# Fitting a minibinder to a Streptomyces STAS domain

A lone histidine stands out from a helix of the target, a STAS domain-containing protein from Streptomyces. The binding site around it combines a leucine-rich surface with serines and charged side chains.

Target sequence: MSVEAEVTVTVVDDVRIVRVAGDYDAEGAETLAHALALPAETGTSGTVVDLAKVTFADSSFLHTLLAAQYRHQTSGIPLVLAEVTPVLQRLLELTDVARAFTVAQTVPTATETVHARKSSTRRQ

Starting minibinder, 68 residues: RIVKVYIDDEVKTYEPDKELSSLLFNILKYKAEKDEDLEFKDPDGNYYYINFRVDDDGDLVIYLRRIN

The two are predicted to dock like this:
Amino acid sequence: MSVEAEVTVTVVDDVRIVRVAGDYDAEGAETLAHALALPAETGTSGTVVDLAKVTFADSSFLHTLLAAQYRHQTSGIPLVLAEVTPVLQRLLELTDVARAFTVAQTVPTATETVHARKSSTRRQ
Amino acid sequence: RIVKVYIDDEVKTYEPDKELSSLLFNILKYKAEKDEDLEFKDPDGNYYYINFRVDDDGDLVIYLRRIN
């Protein structure tokens, strides 16, 4: 049996928490891309991607995360990565991709980071 | 640490450096912004699908599969 890619979305304090679990190859990347899409009319403060359960990741996964980051950035909405696993952290560093993201150790800290960035950049 | 590059099942080993890291970043960024598949064009004009990951030893592994 193979590990199935699973993505869940919850909203906590006006922040979308996108929890990612399983192995992410090209097929799983599309599921993740759909979950990370910005609702056009929903006024969320931002997105946290909870990566604690990511057991395998490749460049297709990074591609999906960067596409989401680009769309969030151009829309003025923060996206923060949380709970990055050692293997994913290594991939981010070896590809110099880590500098494209805001990373927090935990989901609560990532949520605080989203709120701090939205407050300081949007409503000034 | 090392970088393993597989080209149609042939492997070459390299040292990691900032130039390679920057190249991979630019491919990812450009293709992500355009929502396009990851592709690499070498200096001789050959096109490849590119995929990369980290193996169990923590080394970067790059797979190139010739398109043309």

All structures, and all verdicts on whether binding improves, weakens or holds, come from computation rather than measurement.

In the starting model, the binder's helix lies against the target's Leu62, His63 and Leu66, while its fourth strand runs past the target's Asp58 and Ser59. Every replacement is made in the binder, on the running best, which is initially the starting design.

## 1. Glu33 to Arg, Gly58 to Ala

Changing Glu33 to Arg and Gly58 to Ala lowers predicted affinity. Helix position 33 still touches the target's Tyr70. On the fifth strand, Ala58 keeps the backbone hydrogen bond to the target's Arg90 and also rests against it. These contacts do not explain the decline.

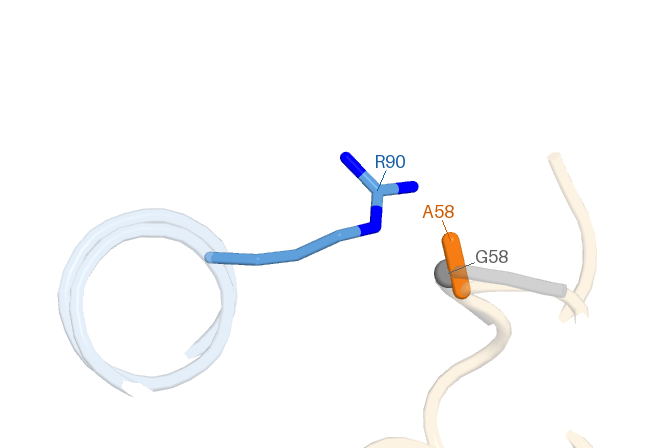
Gly58 to Ala beside target Arg90, with the old residue in gray, the new side chain in orange and the target in blue. Here and below, any dashes link polar atoms that lie close in one sampled model; only those that persist from model to model count as bonds in the text.

## 2. Leu24 to Arg, Glu33 to Leu

Leu24 to Arg with Glu33 to Leu is predicted to be severely damaging. The original helix residues graze the target's Thr95 and touch its Tyr70, respectively, but the candidate cannot be placed reliably. A charge at the possibly sheltered position 24 may be responsible.

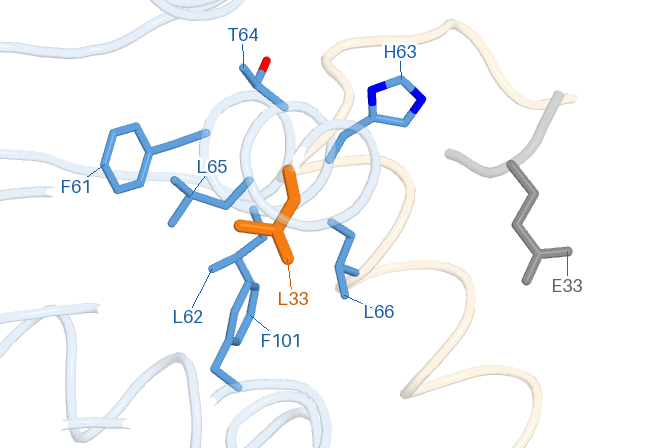
Glu33 to Leu, overlaid on the earlier pose, with target residues including Leu62, His63 and Leu66.

## 3. Phe25 to Met, Leu28 to Asp

With Phe25 to Met and Leu28 to Asp, predicted affinity is much lower. The binder shifts, and position 25 leaves the target's Asp96, Val97 and Arg99 for its Leu62, His63 and Thr95. Leu28 lay against the target's Leu62, His63 and Leu66; Asp28 keeps the histidine and hydrogen bonds to the target's Ser59. A carboxylate probably suits the leucine patch poorly.

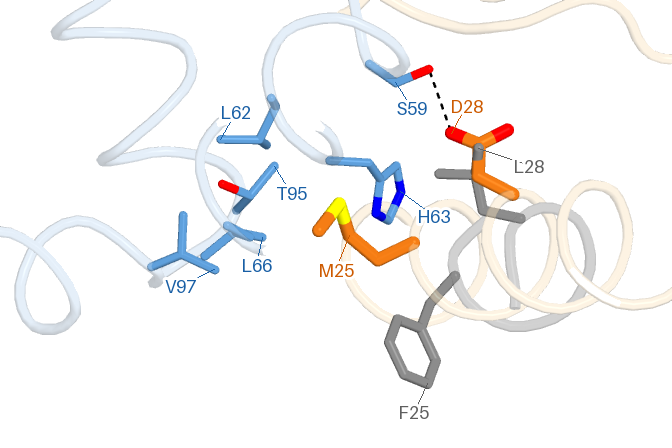
Phe25 to Met and Leu28 to Asp, with the old binder overlaid on the new pose, near target Ser59, Leu62, His63 and Thr95.

## 4. Val54 to Asp, Leu60 to Phe

The candidate carrying Val54 to Asp and Leu60 to Phe is far less likely to bind, by the model. Beforehand, Val54 meets the target's Arg90 and Leu91, and Leu60, on the next strand, brushes its Leu91 and Leu94. No dependable complex emerges afterward, perhaps because this corner accepts neither buried charge nor extra bulk.

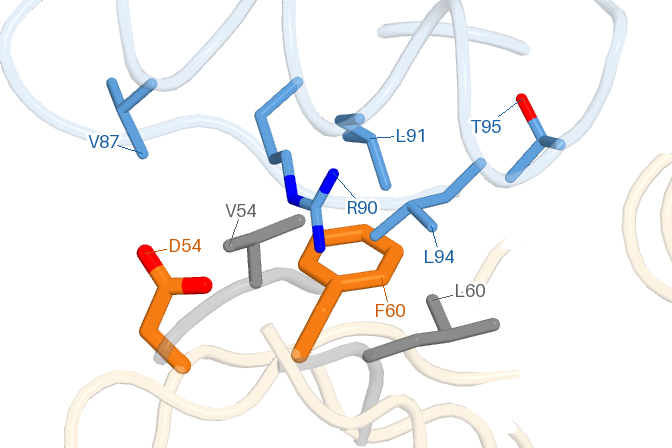
Val54 to Asp and Leu60 to Phe, overlaid on the earlier pose, near target Arg90, Leu91 and Leu94.

## 5. Leu28 to Ile, Glu33 to Tyr

Leu28 to Ile plus Glu33 to Tyr underperforms in silico. Both positions keep their partners, and the binder's Leu24 and Ala32 even gain contacts. The loss has no obvious cause, although isoleucine's branched side chain is generally less favorable in a helix.

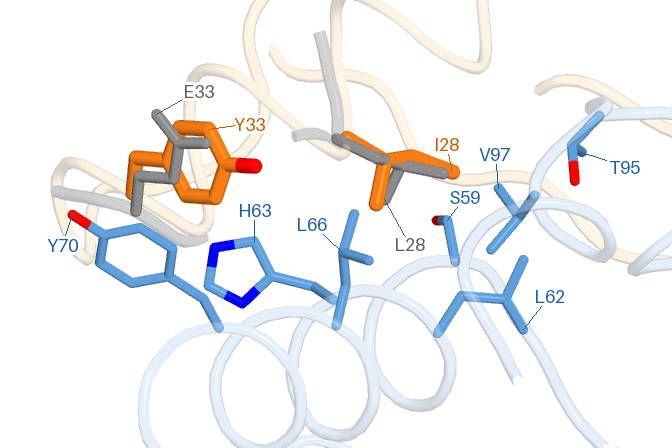
Leu28 to Ile and Glu33 to Tyr with target Leu62, His63, Leu66 and Tyr70.

## 6. Glu33 to Ile, Leu38 to Met

Glu33 to Ile and Leu38 to Met are predicted to be tolerated, leaving the running best unchanged. Ile33 still meets the target's Tyr70, suggesting that this contact needs no charge. In the loop, Met38 retains the target's His63 but releases its Ser59, which the binder's Leu28 now touches.

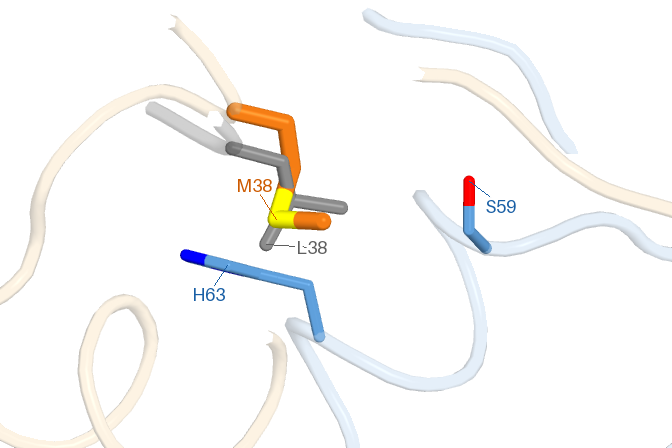
Leu38 to Met beside target Ser59 and His63.

## 7. Ser21 to Gln, Phe52 to Asn

Combining Ser21 to Gln with Phe52 to Asn is expected to reduce affinity sharply. Ser21, in the helix, hydrogen bonded to the backbone of the target's Leu94. Phe52, on the fourth strand, made backbone hydrogen bonds to the target's Ser59 and touched its Thr95. The candidate has no trustworthy placement; polar asparagine may remove hydrophobic support for the strand.

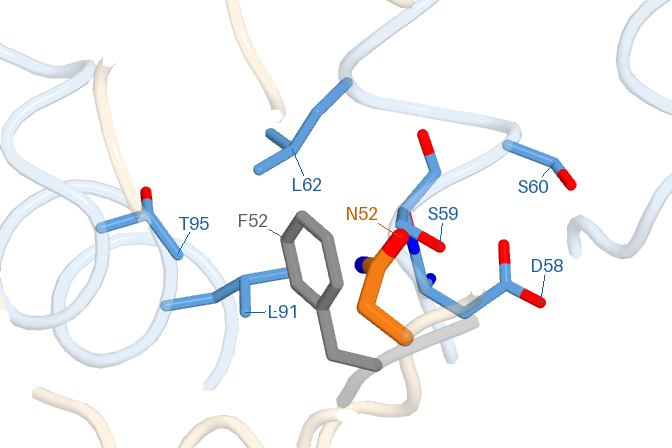
Phe52 to Asn, overlaid on the earlier pose, near target Ser59, Leu62 and Thr95.

## 8. Leu28 to Glu, Arg53 to Met

Predicted affinity is far lower after Leu28 to Glu and Arg53 to Met. Methionine preserves the strand's contacts with the target's Phe56 and Asp58. Glu28, however, only skims the target, and the binder's Lys31 and Glu36 lose their backbone hydrogen bonds to the target's His63. Charge at position 28 is again the likelier cause.

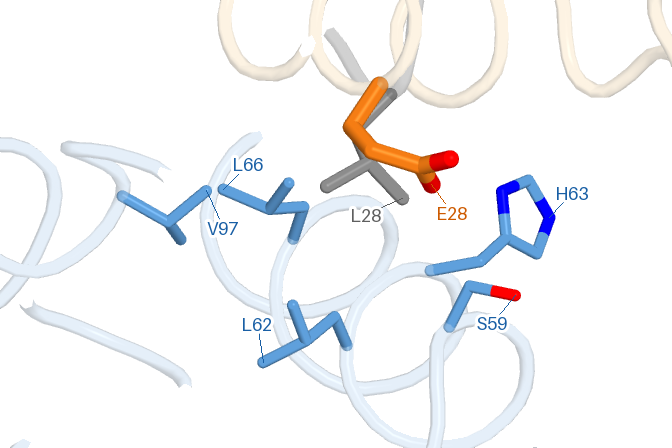
Leu28 to Glu with target Ser59, Leu62, His63 and Leu66.

## 9. Leu28 to Ile, Ala32 to Glu

Leu28 to Ile together with Ala32 to Glu underperforms badly in silico. Ile28 keeps leucine's partners, but Glu32 loses alanine's fit against the target's Leu66 and Ala67. The drop exceeds that of candidate 5, which shares Ile28, suggesting that a long, charged side chain fits poorly between these helices.

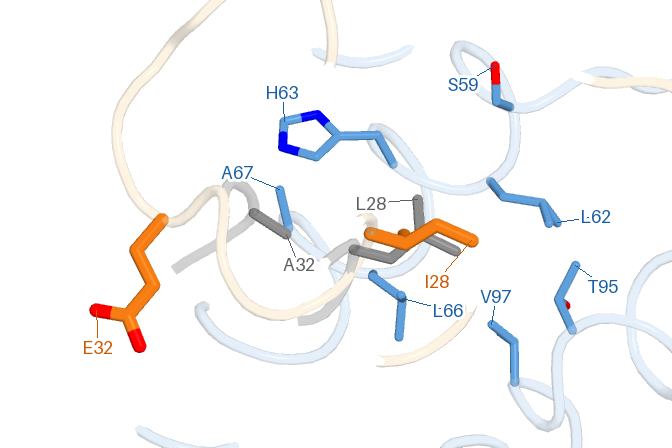
Leu28 to Ile and Ala32 to Glu near target His63, Leu66 and Ala67.

## 10. Arg1 to Ser, Arg53 to Phe

Arg1 to Ser with Arg53 to Phe is expected to enhance affinity, and this candidate becomes the running best. The terminal Arg1 placed a positive charge near the target's Arg90; serine offers a hydrogen bond instead. Phe53 keeps arginine's partners, the target's Phe56 and Asp58. Relief of repulsion, aromatic packing or both could account for the gain.

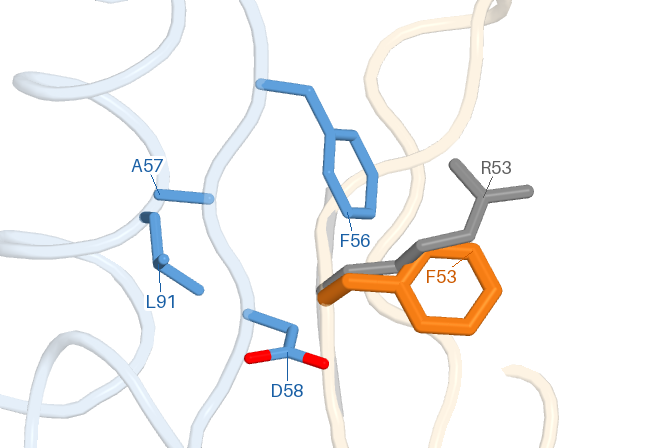
Arg53 to Phe beside target Phe56 and Asp58.

## 11. Ala32 to Ser, Asn51 to His

After Ala32 to Ser and Asn51 to His, predicted affinity is about the same, and neither is kept. Serine seems small enough to stay against the target's Leu66 and Ala67, and also touches its His63. On the fourth strand, His51 retains a hydrogen bond to the target's Asp58 but loses the one to its Ser59.

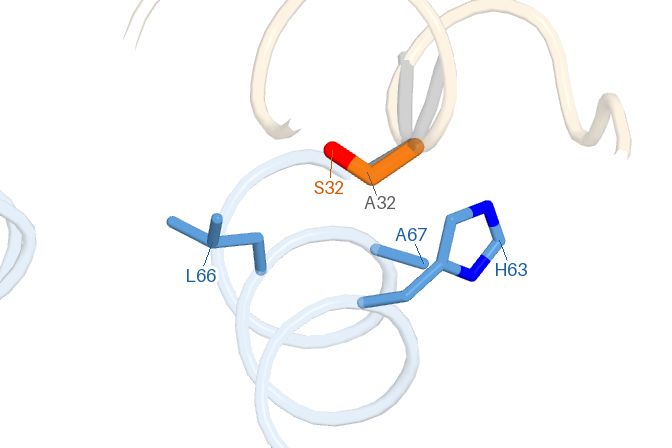
Ala32 to Ser with target His63, Leu66 and Ala67.

## 12. Leu28 to Ser, Glu36 to Phe

By the model, Leu28 to Ser and Glu36 to Phe make binding much less likely. Ser28 trades leucine's nonpolar contacts for a hydrogen bond to the target's His63. In the loop, Phe36 loses the backbone bond to that histidine, and the binder's Leu38 disengages. The new polar contact apparently cannot repay these losses.

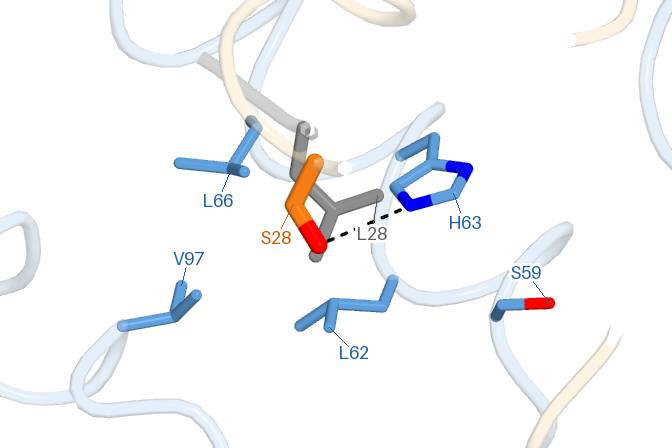
Leu28 to Ser near target Leu62, His63 and Leu66.

## 13. Val54 to Trp, Leu60 to Tyr

Val54 to Trp and Leu60 to Tyr are predicted to be highly damaging. The smaller originals fit against the target's Arg90, Leu91 and Leu94, whereas the candidate finds no convincing position. Two large rings probably overcrowd this corner.

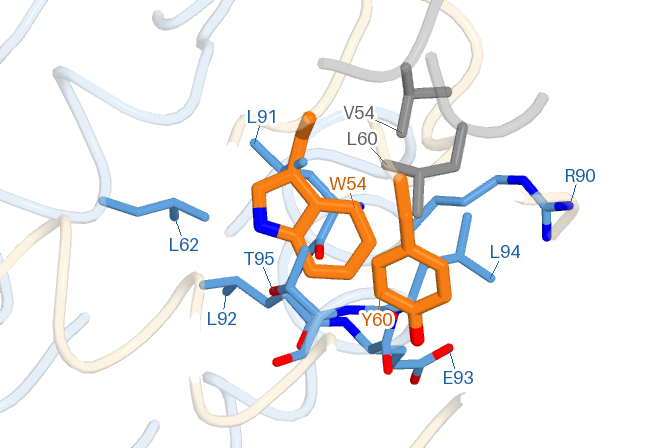
Val54 to Trp and Leu60 to Tyr, overlaid on the earlier pose, near target Arg90, Leu91 and Leu94.

## 14. Leu24 to Ile, Leu38 to Phe

A large fall in predicted affinity follows Leu24 to Ile and Leu38 to Phe. Ile24 meets the target's Thr95 more fully, but Phe38 keeps only the target's Ser59, and both it and the binder's Leu28 lose the target's His63. The ring may disturb the fit around that histidine, though Ile24 could also contribute.

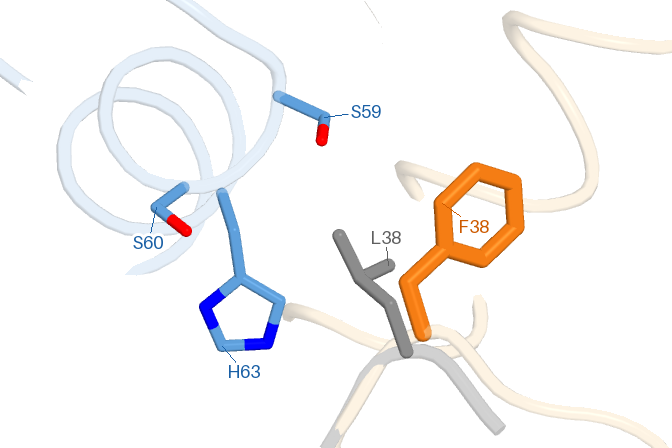
Leu38 to Phe with target Ser59, Ser60 and His63.

## 15. Leu38 to Ile, Phe52 to Asp

With Leu38 to Ile and Phe52 to Asp, the candidate greatly underperforms in silico. Both original residues touch the target's Ser59, and the new complex is too uncertain to interpret. As in candidate 7, a polar side chain at position 52 is a plausible cause.

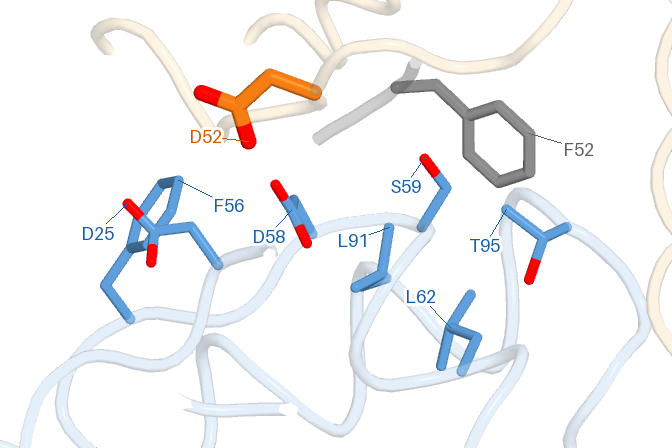
Phe52 to Asp, overlaid on the earlier pose, near target Asp58, Ser59 and Thr95.

## 16. Ser21 to Arg, Phe52 to Ile

Predicted affinity is higher with Ser21 to Arg and Phe52 to Ile, and both are kept. Arg21 gives up serine's hydrogen bond to lie along the target's Leu94 and Asp96, where opposite charges may help. Ile52 preserves the backbone bonds to the target's Ser59, suggesting that a nonpolar side chain suffices without a ring. The target's Thr95 now meets the binder's Leu24 and Leu28 instead of position 52, and Leu28 leaves its former partners. Neither replacement can be credited alone.

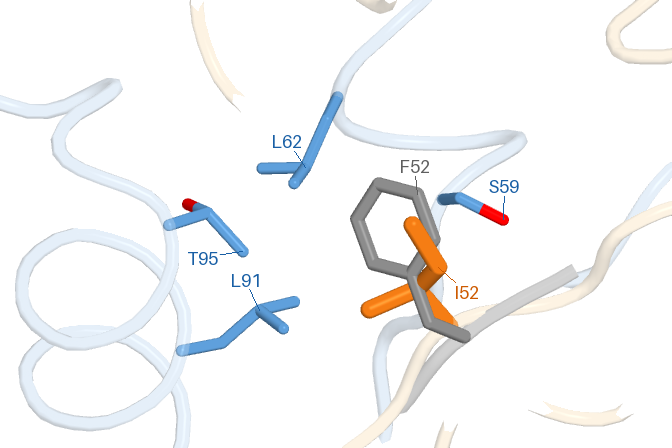
Phe52 to Ile with target Ser59, Leu62, Leu91 and Thr95.

## What the target wants from a binder

Candidate 16 is the overall best and outperforms the start in silico, carrying Arg1 to Ser, Ser21 to Arg, Phe52 to Ile and Arg53 to Phe.

Final sequence: SIVKVYIDDEVKTYEPDKELRSLLFNILKYKAEKDEDLEFKDPDGNYYYINIFVDDDGDLVIYLRRIN

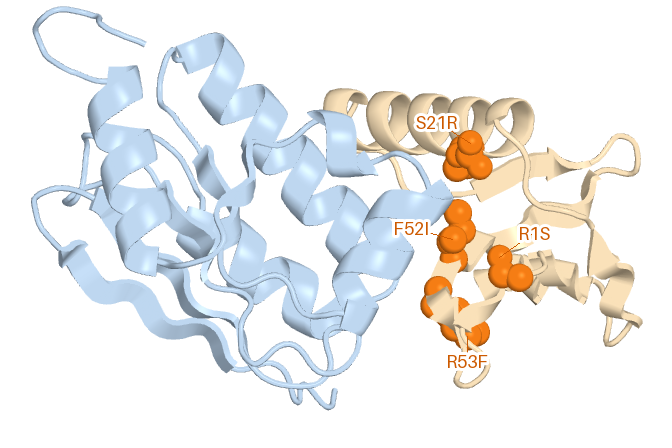
The final complex, with the target in pale blue, the binder in pale orange and side chains that differ from the start as orange spheres.

Because the replacements come in pairs, preferences at single positions are inferences. The predictions favor a binder strand whose backbone bonds to the target's Ser59, with a hydrophobic residue at 52 and phenylalanine at 53 beside the target's Phe56. Along the binder's helix, they favor leucines at 24 and 28, phenylalanine at 25, a small residue at 32 and arginine at 21 near the target's Asp96. Leucine or methionine at 38 suits the target's His63, and modest aliphatic residues at 54 and 60 suit its Leu91 and Leu94.

The predictions disfavor polar side chains at binder positions 28 and 52, charge at 24, 32 or 54, bulky rings at 38, 54 or 60, and a positive side chain facing the target's Arg90.